# A helical minibinder on a pyridoxamine 5'-phosphate oxidase domain

The surface covered by the binder was a stretch of strand, flanked by loops and helices, where arginines and lysines lay among small hydrophobic side chains. It belonged to a Campylobacterales protein containing a pyridoxamine 5'-phosphate oxidase N-terminal domain.

Target sequence: MTQEILDFLDKNVTFLATKGTCGNPRVRPIKSALYKDEKLYFCTSNKKGMYKHMQNFSGVELSAFDGENMWIRIRGEVKFDSNLAIKEAMFEKYPSLERIYQTPQNPDFVVFYLEKVSIKIQDFKGRDEVLTLA

Starting binder, 72 residues: GESEEIEEELEDLEDDMPDLYDMVVSLLEEAVPAGNSGDPDEMERALVQAYQYLQFFLDAAERYRAVKAAQQ

The two are predicted to dock like this:
């Protein structure tokens, strides 16, 4: 994972697509990217529809656009993780999680990472790159 | 069917609105240390992003009210 892509996710509105219960794609904003231990992590609540979607079908795709020129797509397979150190790192990067969940040990609070990651990077000036992560 | 799609839209809106609210608040909280340190680029980044998420929140709130009114 390159610093350019990590910065892009932190600076731009990002949407996560999941397979909904009816079989149609569902999309919502997400702002919880964290790269740690060679994995791209995100977080959510186990009370949300997207959690149910990802439990039923692990394939997801993120999309982000800078509003002008560059956009990325990140495809991967979700793996949920109970790693407390990652949950603590999420609270450190996103202090507002303390207001929402109070502690990293909150049973509603879940983290997940993506496996088989494929990143497509495109812009209006001919950039068209693909990066993969094991 | 149509009723399944309406129920999924309501679920999405009910999930999204608190998340969008939290994204706005979180970005405003990031702007505080940027202002304290006198970092104008970071102040602008945080405030512009907060504004973008606020626009999505207001749109979701309007759609939520419209769907609820139509159920009357």
């Amino acid at each position: 994972m390159t610093q350019e892509i990590l910065d892009f996710l932190d600076k731009n509105v990002t949407f996560l697509a999941t397979k909904g219960t009816c079989g149609n794609p569902r999309v919502r904003p997400i702002k919880s990217a964290l790269y740690k231990d060679e994995k791209l992590y995100f977080c959510t609540s186990n009370k949300k529809g997207m959690y149910k979607h990802m439990q039923n079908f692990s394939g997801v795709e993120l999309s982000a656009f800078d509003g002008e020129n560059m956009w990325i797509r990140i495809r991967g397979e979700v793996k949920f993780d109970s790693n407390l150190a990652i949950k603590e790192a999420m609270f450190e990067k996103y202090p507002s999680l303390e207001r929402i969940y109070q502690t990293p040990q909150n049973p509603d609070f879940v983290v997940f990472y993506l496996e088989k990651v494929s990143i497509k990077i495109q812009d209006f000036k001919g950039r068209d790159e693909v990066l993969t992560l094991a | 069917g149509e009723s399944e799609e309406i129920e999924e839209e309501l679920e999405d809106l009910e999930d999204d609105m608190p998340d969008l609210y939290d994204m706005v608040v979180s970005l405003l909280e990031e702007a505080v240390p940027a202002g304290n340190s006198g970092d104008p680029d970071e102040m602008e980044r945080a405030l512009v992003q907060a504004y973008q998420y606020l626009q999505f929140f207001l749109d979701a709130a309007e759609r939520y009210r419209a769907v609820k009114a139509a159920q009357q």

The binder's first helix ran past target R26, P29, I30 and K31, also reaching K48, S96, R99 and I100. Its second helix rested near target V13 and F15. All structures and effects described here came from computational prediction, and none was measured. Each round changed the parent, meaning the best design up to that point.

## Round 1

E9→L, D22→M and L27→E together left predicted binding about the same. Binder M22 gave up a salt bridge to target R99 but lay against S96, R99 and I100. Binder E27 made the opposite trade, replacing packing on target K31 with a salt bridge, while position 9 still only grazed target R26. Gains and losses may have cancelled, and the starting design remained the parent.

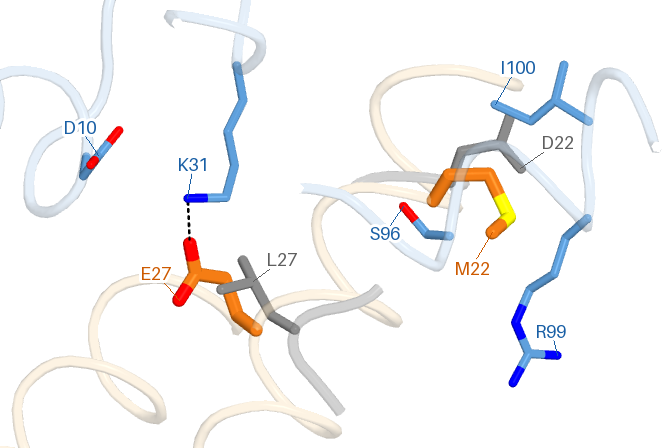
D22→M and L27→E near target K31, S96, R99 and I100, with old side chains gray, new ones orange and target residues blue. Each close-up shows one of several predicted models, with close polar atoms joined by dashes; the text follows the consensus of the predictions, so the two can differ.

## Round 2

With D16→E and M23→K, predicted binding was weaker. Binder E16 reached target P29, but K23 kept only K31 of the three target residues that methionine had covered, losing P29 and I30. The salt bridge from binder D22 to target R99 also disappeared. A positive charge was probably a poor match for a hydrophobic spot beside a lysine. Neither change was kept.

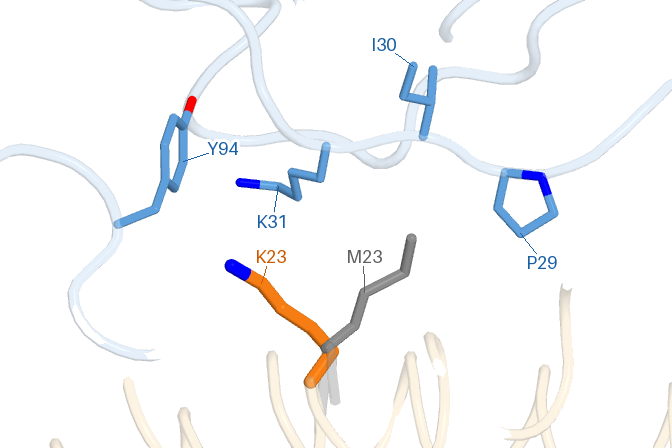
M23→K beside target P29, I30 and K31.

## Round 3

The combination of M23→I, S26→V and L27→F made predicted binding stronger. Binder I23 held target P29 and I30, V26 exchanged a hydrogen bond to target S96 for packing on K31, and F27 spanned target V13 and K31. The pose shifted, bringing binder D16 into a salt bridge with target R26 and binder D19 against target R28.

Lysine has a long hydrocarbon stem beneath its charge, so target K31 plausibly served with V13, P29 and I30 as one nonpolar patch. No single change could be credited, and all three entered the new parent.

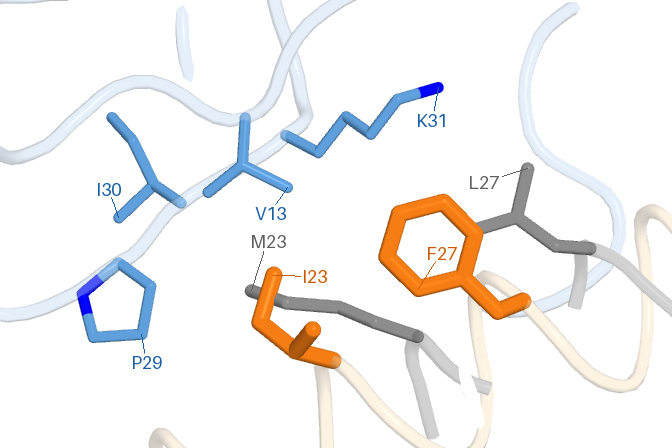
M23→I and L27→F with target V13, P29, I30 and K31.

## Round 4

E29→M alone weakened predicted binding. The binder's glutamate had lain along target S96 and R99, pairing with the arginine's charge, whereas methionine touched only P95. The pose moved, and binder D16 lost its salt bridge to target R26. Methionine offers similar reach without the charge, which suggested that the ion pair helped to place the helix. E29 was retained.

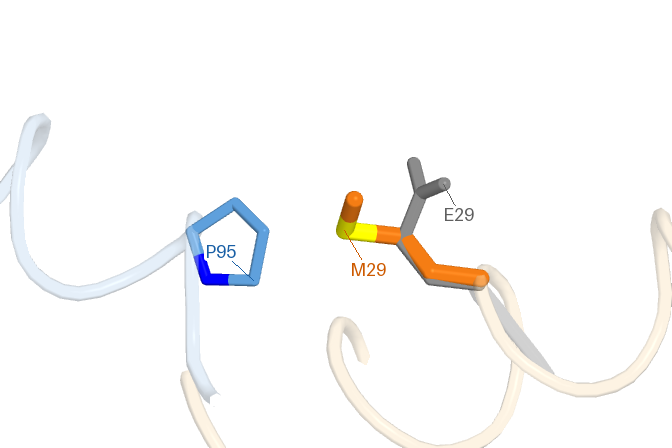
E29→M near target P95, with the old binder laid onto the new pose.

## Round 5

Predicted binding was weaker after D12→Y, D22→P and I23→L. Binder Y12 still leaned on target R26, without the aspartate's salt bridge or backbone hydrogen bond. Binder P22 kept target I100 but lost the salt bridge to K48, and proline, lacking an amide hydrogen, may also have strained the helix. Binder L23 added a contact with target V13, yet the set was discarded.

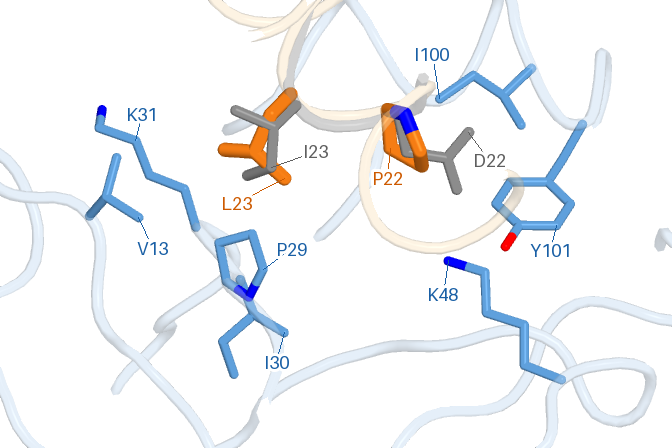
I23→L and D22→P among target V13, P29, I30, K48 and I100.

## Round 6

D12→Y, I23→W and F27→W gave much weaker predicted binding. The model could not place this variant reliably, so its contacts were unknown. Two tryptophans a helical turn apart may have overfilled the space that binder I23 and F27 had occupied over target V13, P29, I30 and K31. The parent stood.

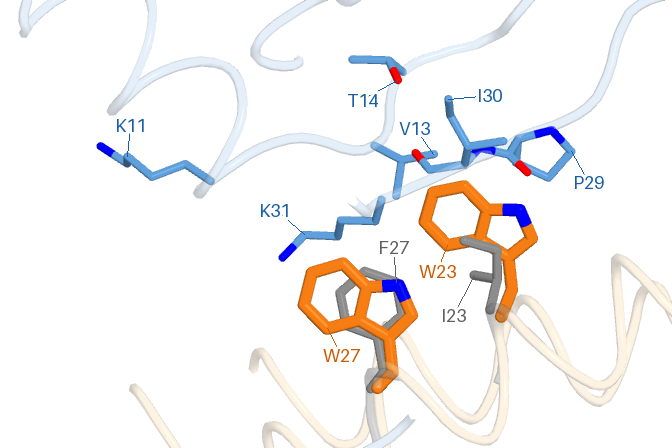
I23→W and F27→W near target V13, P29, I30 and K31, with the variant laid onto the parent's pose.

## Round 7

After D12→R, V26→G and Y53→D, predicted binding was far weaker. No dependable pose emerged, but each change had a plausible cost. Arginine put a like charge near target R26, glycine removed the side chain covering target K31, and aspartate replaced the binder ring that had rested on target V13 and P29. None was carried forward.

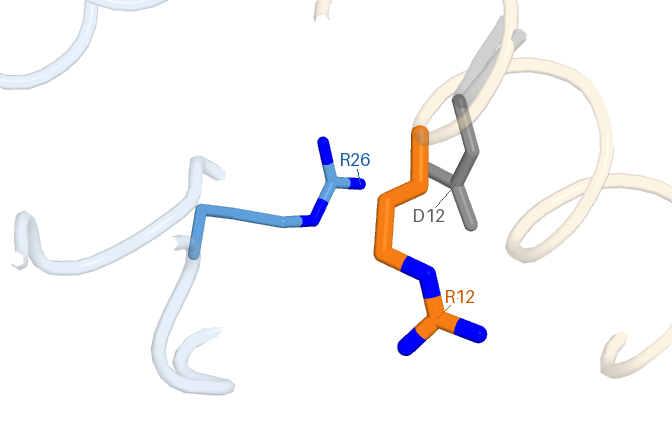
D12→R beside target R26.

## Round 8

D19→T with E29→D led to weaker predicted binding. Binder D19 had formed salt bridges to both target R28 and K48, while threonine offered only a hydrogen bond to K48 and contact with P29. The shorter binder D29 still paired with target R99 and bonded to the S96 backbone, but no longer packed against either. Lost charge, lost reach or both could have been responsible, and the parent was kept.

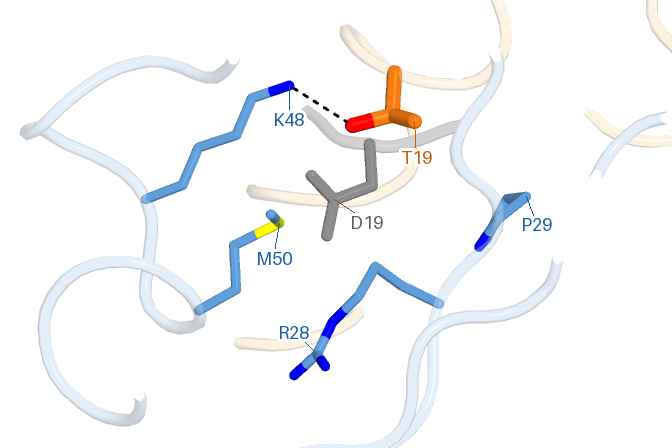
D19→T among target R28, P29, K48 and M50.

## Round 9

D22→S, V26→I and E30→I made little difference to predicted binding. Binder S22 and I30 lost the salt bridges to target K48 and K31, respectively, while binder I26 extended from target K31 to Y94. In a shifted pose, binder E11 paired with target K52. The new contacts may have offset the losses, but the variant did not replace the parent.

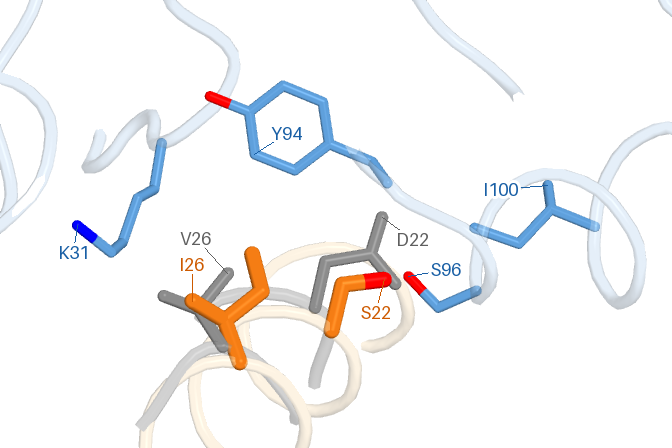
V26→I and D22→S near target K31, Y94, S96 and I100, with the old binder laid onto the new pose.

## Round 10

The single change D19→W left predicted binding much weaker. The model found no reliable placement for the binder. A small acid suited to the positive charges of target R28 and K48 had become a large neutral ring, so lost pairing and crowding were both likely causes. D19 stayed.

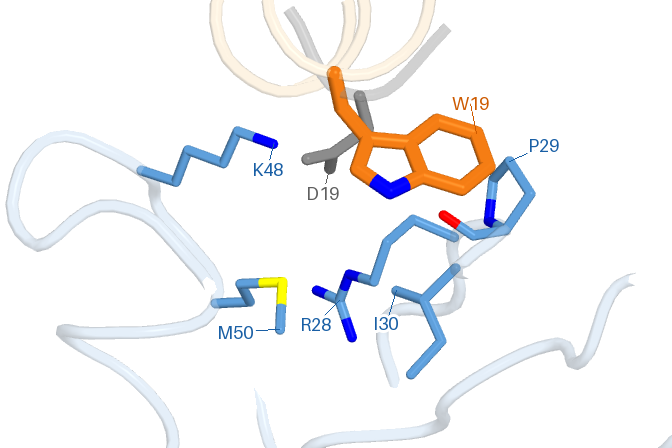
D19→W near target R28, K48 and M50, with the variant laid onto the parent's pose.

## Round 11

Predicted binding became far weaker with D22→S, I23→T and Y53→S. Binder T23 left target P29 and I30 for K31, S53 scarcely reached target V13, and S22 lost the salt bridge to target K48. The pose also moved. Since D22→S had been tolerated in round 9, albeit with different partners, the loss of hydrophobic cover at 23 and 53 seemed the likelier cause. The set was dropped.

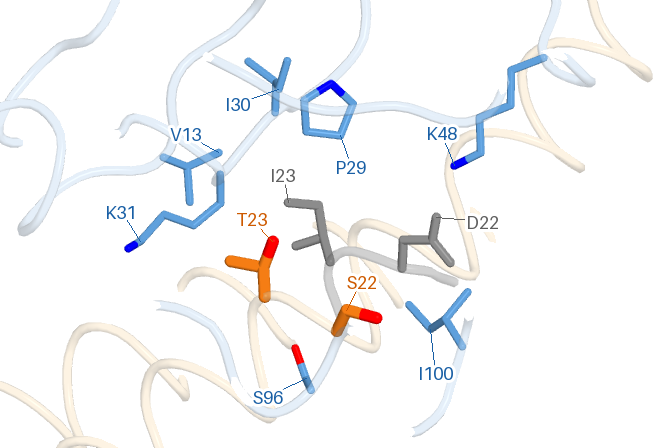
I23→T and D22→S near target P29, I30, K31, K48 and I100.

## Round 12

D12→Q and P33→A strengthened predicted binding. Binder Q12 stayed against target R26 without the former salt bridge or backbone hydrogen bond, and binder D16 lost its bridge to R26 too. Binder E29 gained contact with target P95. Neither residue at binder position 33 touched the target consistently, so the contacts did not readily explain the gain. Removing a proline may have steadied the helix, but the two changes were not separated. Both passed into the new parent.

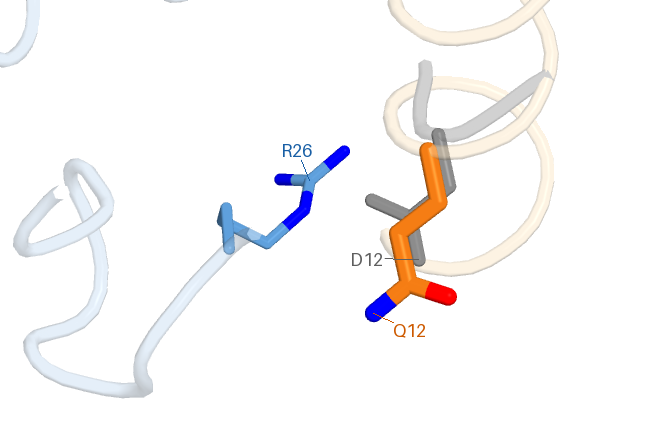
D12→Q next to target R26.

## Round 13

For P18→A, D22→Y and E29→D, predicted binding was weaker. Binder Y22 lost the salt bridge to target K48 but lay on S96, L97 and I100 and bonded to the K31 backbone. Binder D29 kept its bridge to target R99 with less packing, and position 18 remained marginal. The pose shifted and binder D19 parted from target R28, which may have outweighed the tyrosine's new contacts. The parent was unchanged.

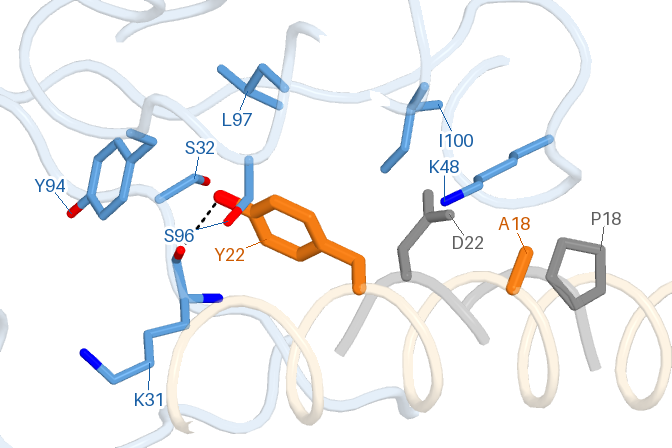
D22→Y and P18→A with target K31, K48, S96, L97 and I100.

## Round 14

E11→K, Q12→E and I23→L left predicted binding roughly level. The binder took a different pose, with its K11 bonded to the backbone of target K47, its E12 paired with target R28, and its L23 on target K31 instead of P29 and I30. This rearrangement said little about each change in the parent's pose, and the variant was not adopted.

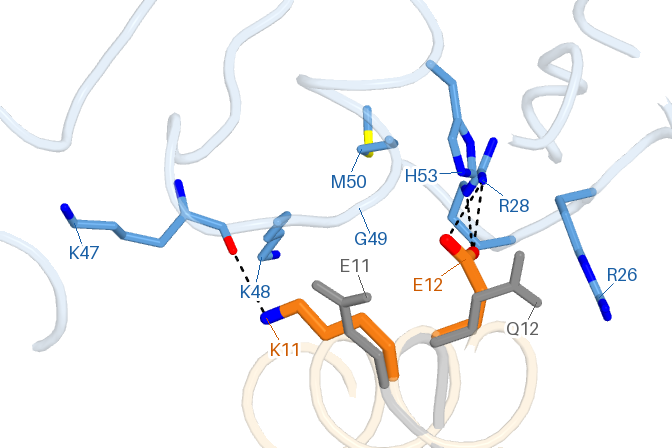
Q12→E and E11→K near target R26, R28, K47 and K48, with the old binder laid onto the new pose.

## Round 15

With L20→Y alone, predicted binding was stronger. The binder's leucine had only brushed target P29, whereas tyrosine packed against it, and no other contact changes were noted. Aromatic faces associate well with proline rings, which probably accounted for the gain. This variant became the parent.

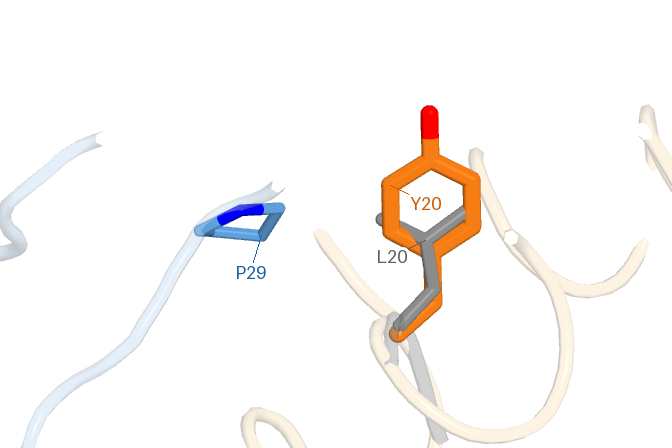
L20→Y beside target P29.

## Round 16

D22→F and Q72→N produced much weaker predicted binding. Binder F22 traded the salt bridge to target K48 for packing across Y94, S96, L97 and I100. The pose shifted, separating binder D19 from target R28 and binder I23 from target I30. Binder position 72 made no lasting contact in either form, so the ring was the likelier cause. As in round 13, it seemed to gain local contacts at the expense of others. Both changes were set aside.

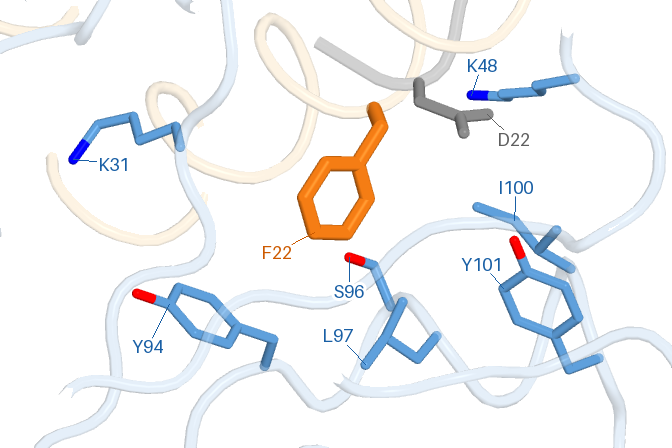
D22→F among target K48, Y94, S96, L97 and I100.

## Round 17

Predicted binding was far weaker with E11→G, V25→L and G35→A. Binder G11 lost a hydrogen bond to target T21, and L25 touched only target I100, where valine had also met S96 and R99. Binder position 35 stayed clear of the target, while binder D19 lost its bridge to target R28. Leucine may have fitted less well and glycine may have loosened the helix, but their shares were unresolved. The parent was retained.

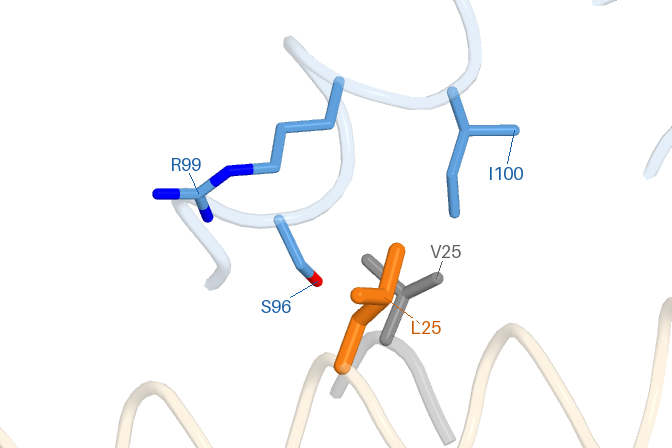
V25→L against target S96, R99 and I100.

## Round 18

Q12→D, I23→M and V26→S, all returns to starting residues, made predicted binding much weaker. Binder D12 regained a salt bridge to target R26, and M23 covered target P29, I30 and K31, but S26 had no steady partner. Binder V25 lost target S96 and I100, and binder D19 lost its bridge to target R28. The compact, branched side chains at 23 and 26 may therefore have helped to seat their neighbours. The reversions were not kept.

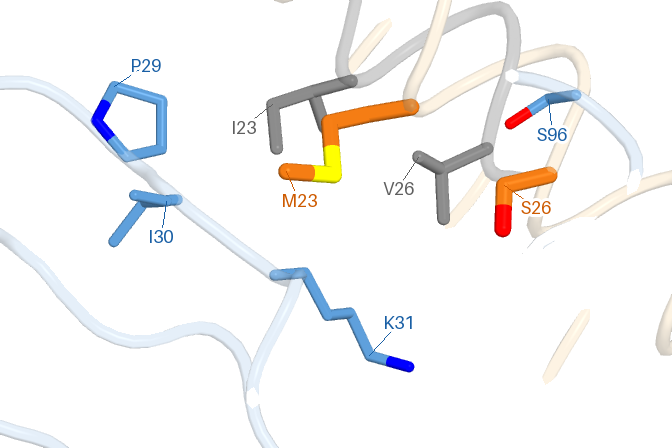
I23→M and V26→S near target P29, I30, K31 and S96.

## What the predictions favor

The best design came from round 15 and carried D12→Q, L20→Y, M23→I, S26→V, L27→F and P33→A. Its interface was modelled with confidence, and its predicted binding was far stronger than that of the starting design.

Final binder: GESEEIEEELEQLEDDMPDYYDIVVVFLEEAVAAGNSGDPDEMERALVQAYQYLQFFLDAAERYRAVKAAQQ

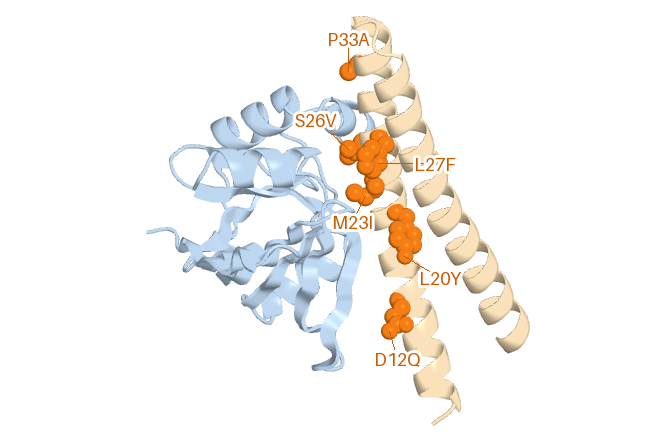
The final complex, with the target pale blue, the binder pale orange and side chains that differ from the start as orange spheres.

The predictions favored a hydrophobic core over target V13, P29, I30 and K31. Binder Y20, F27 and Y53 supplied aromatic rings, and I23 and V26 supplied compact branched side chains, while V25 covered target S96, R99 and I100. Within this group, only Y20 had its benefit shown by a single change.

Around that core, the predictions favored acids facing particular positive charges, above all binder D19 between target R28 and K48 and binder E29 along target R99. Each lost ground when replaced alone. Binder D15, D22 and E30 added bridges to target R26, K48 and K31, respectively, although those from D22 and E30 appeared replaceable. Neutral Q12 sufficed beside target R26, and the best design had alanine in place of the helical proline at 33.

The patterns to avoid, mostly inferred from combined changes, were polar or charged residues at binder 23 and 53, paired tryptophans at 23 and 27, glycine or serine at 26, rings at 19 or 22, and a shortened acid at 29. Extra local contacts tended not to help predicted binding when the helix moved and binder D19 lost target R28.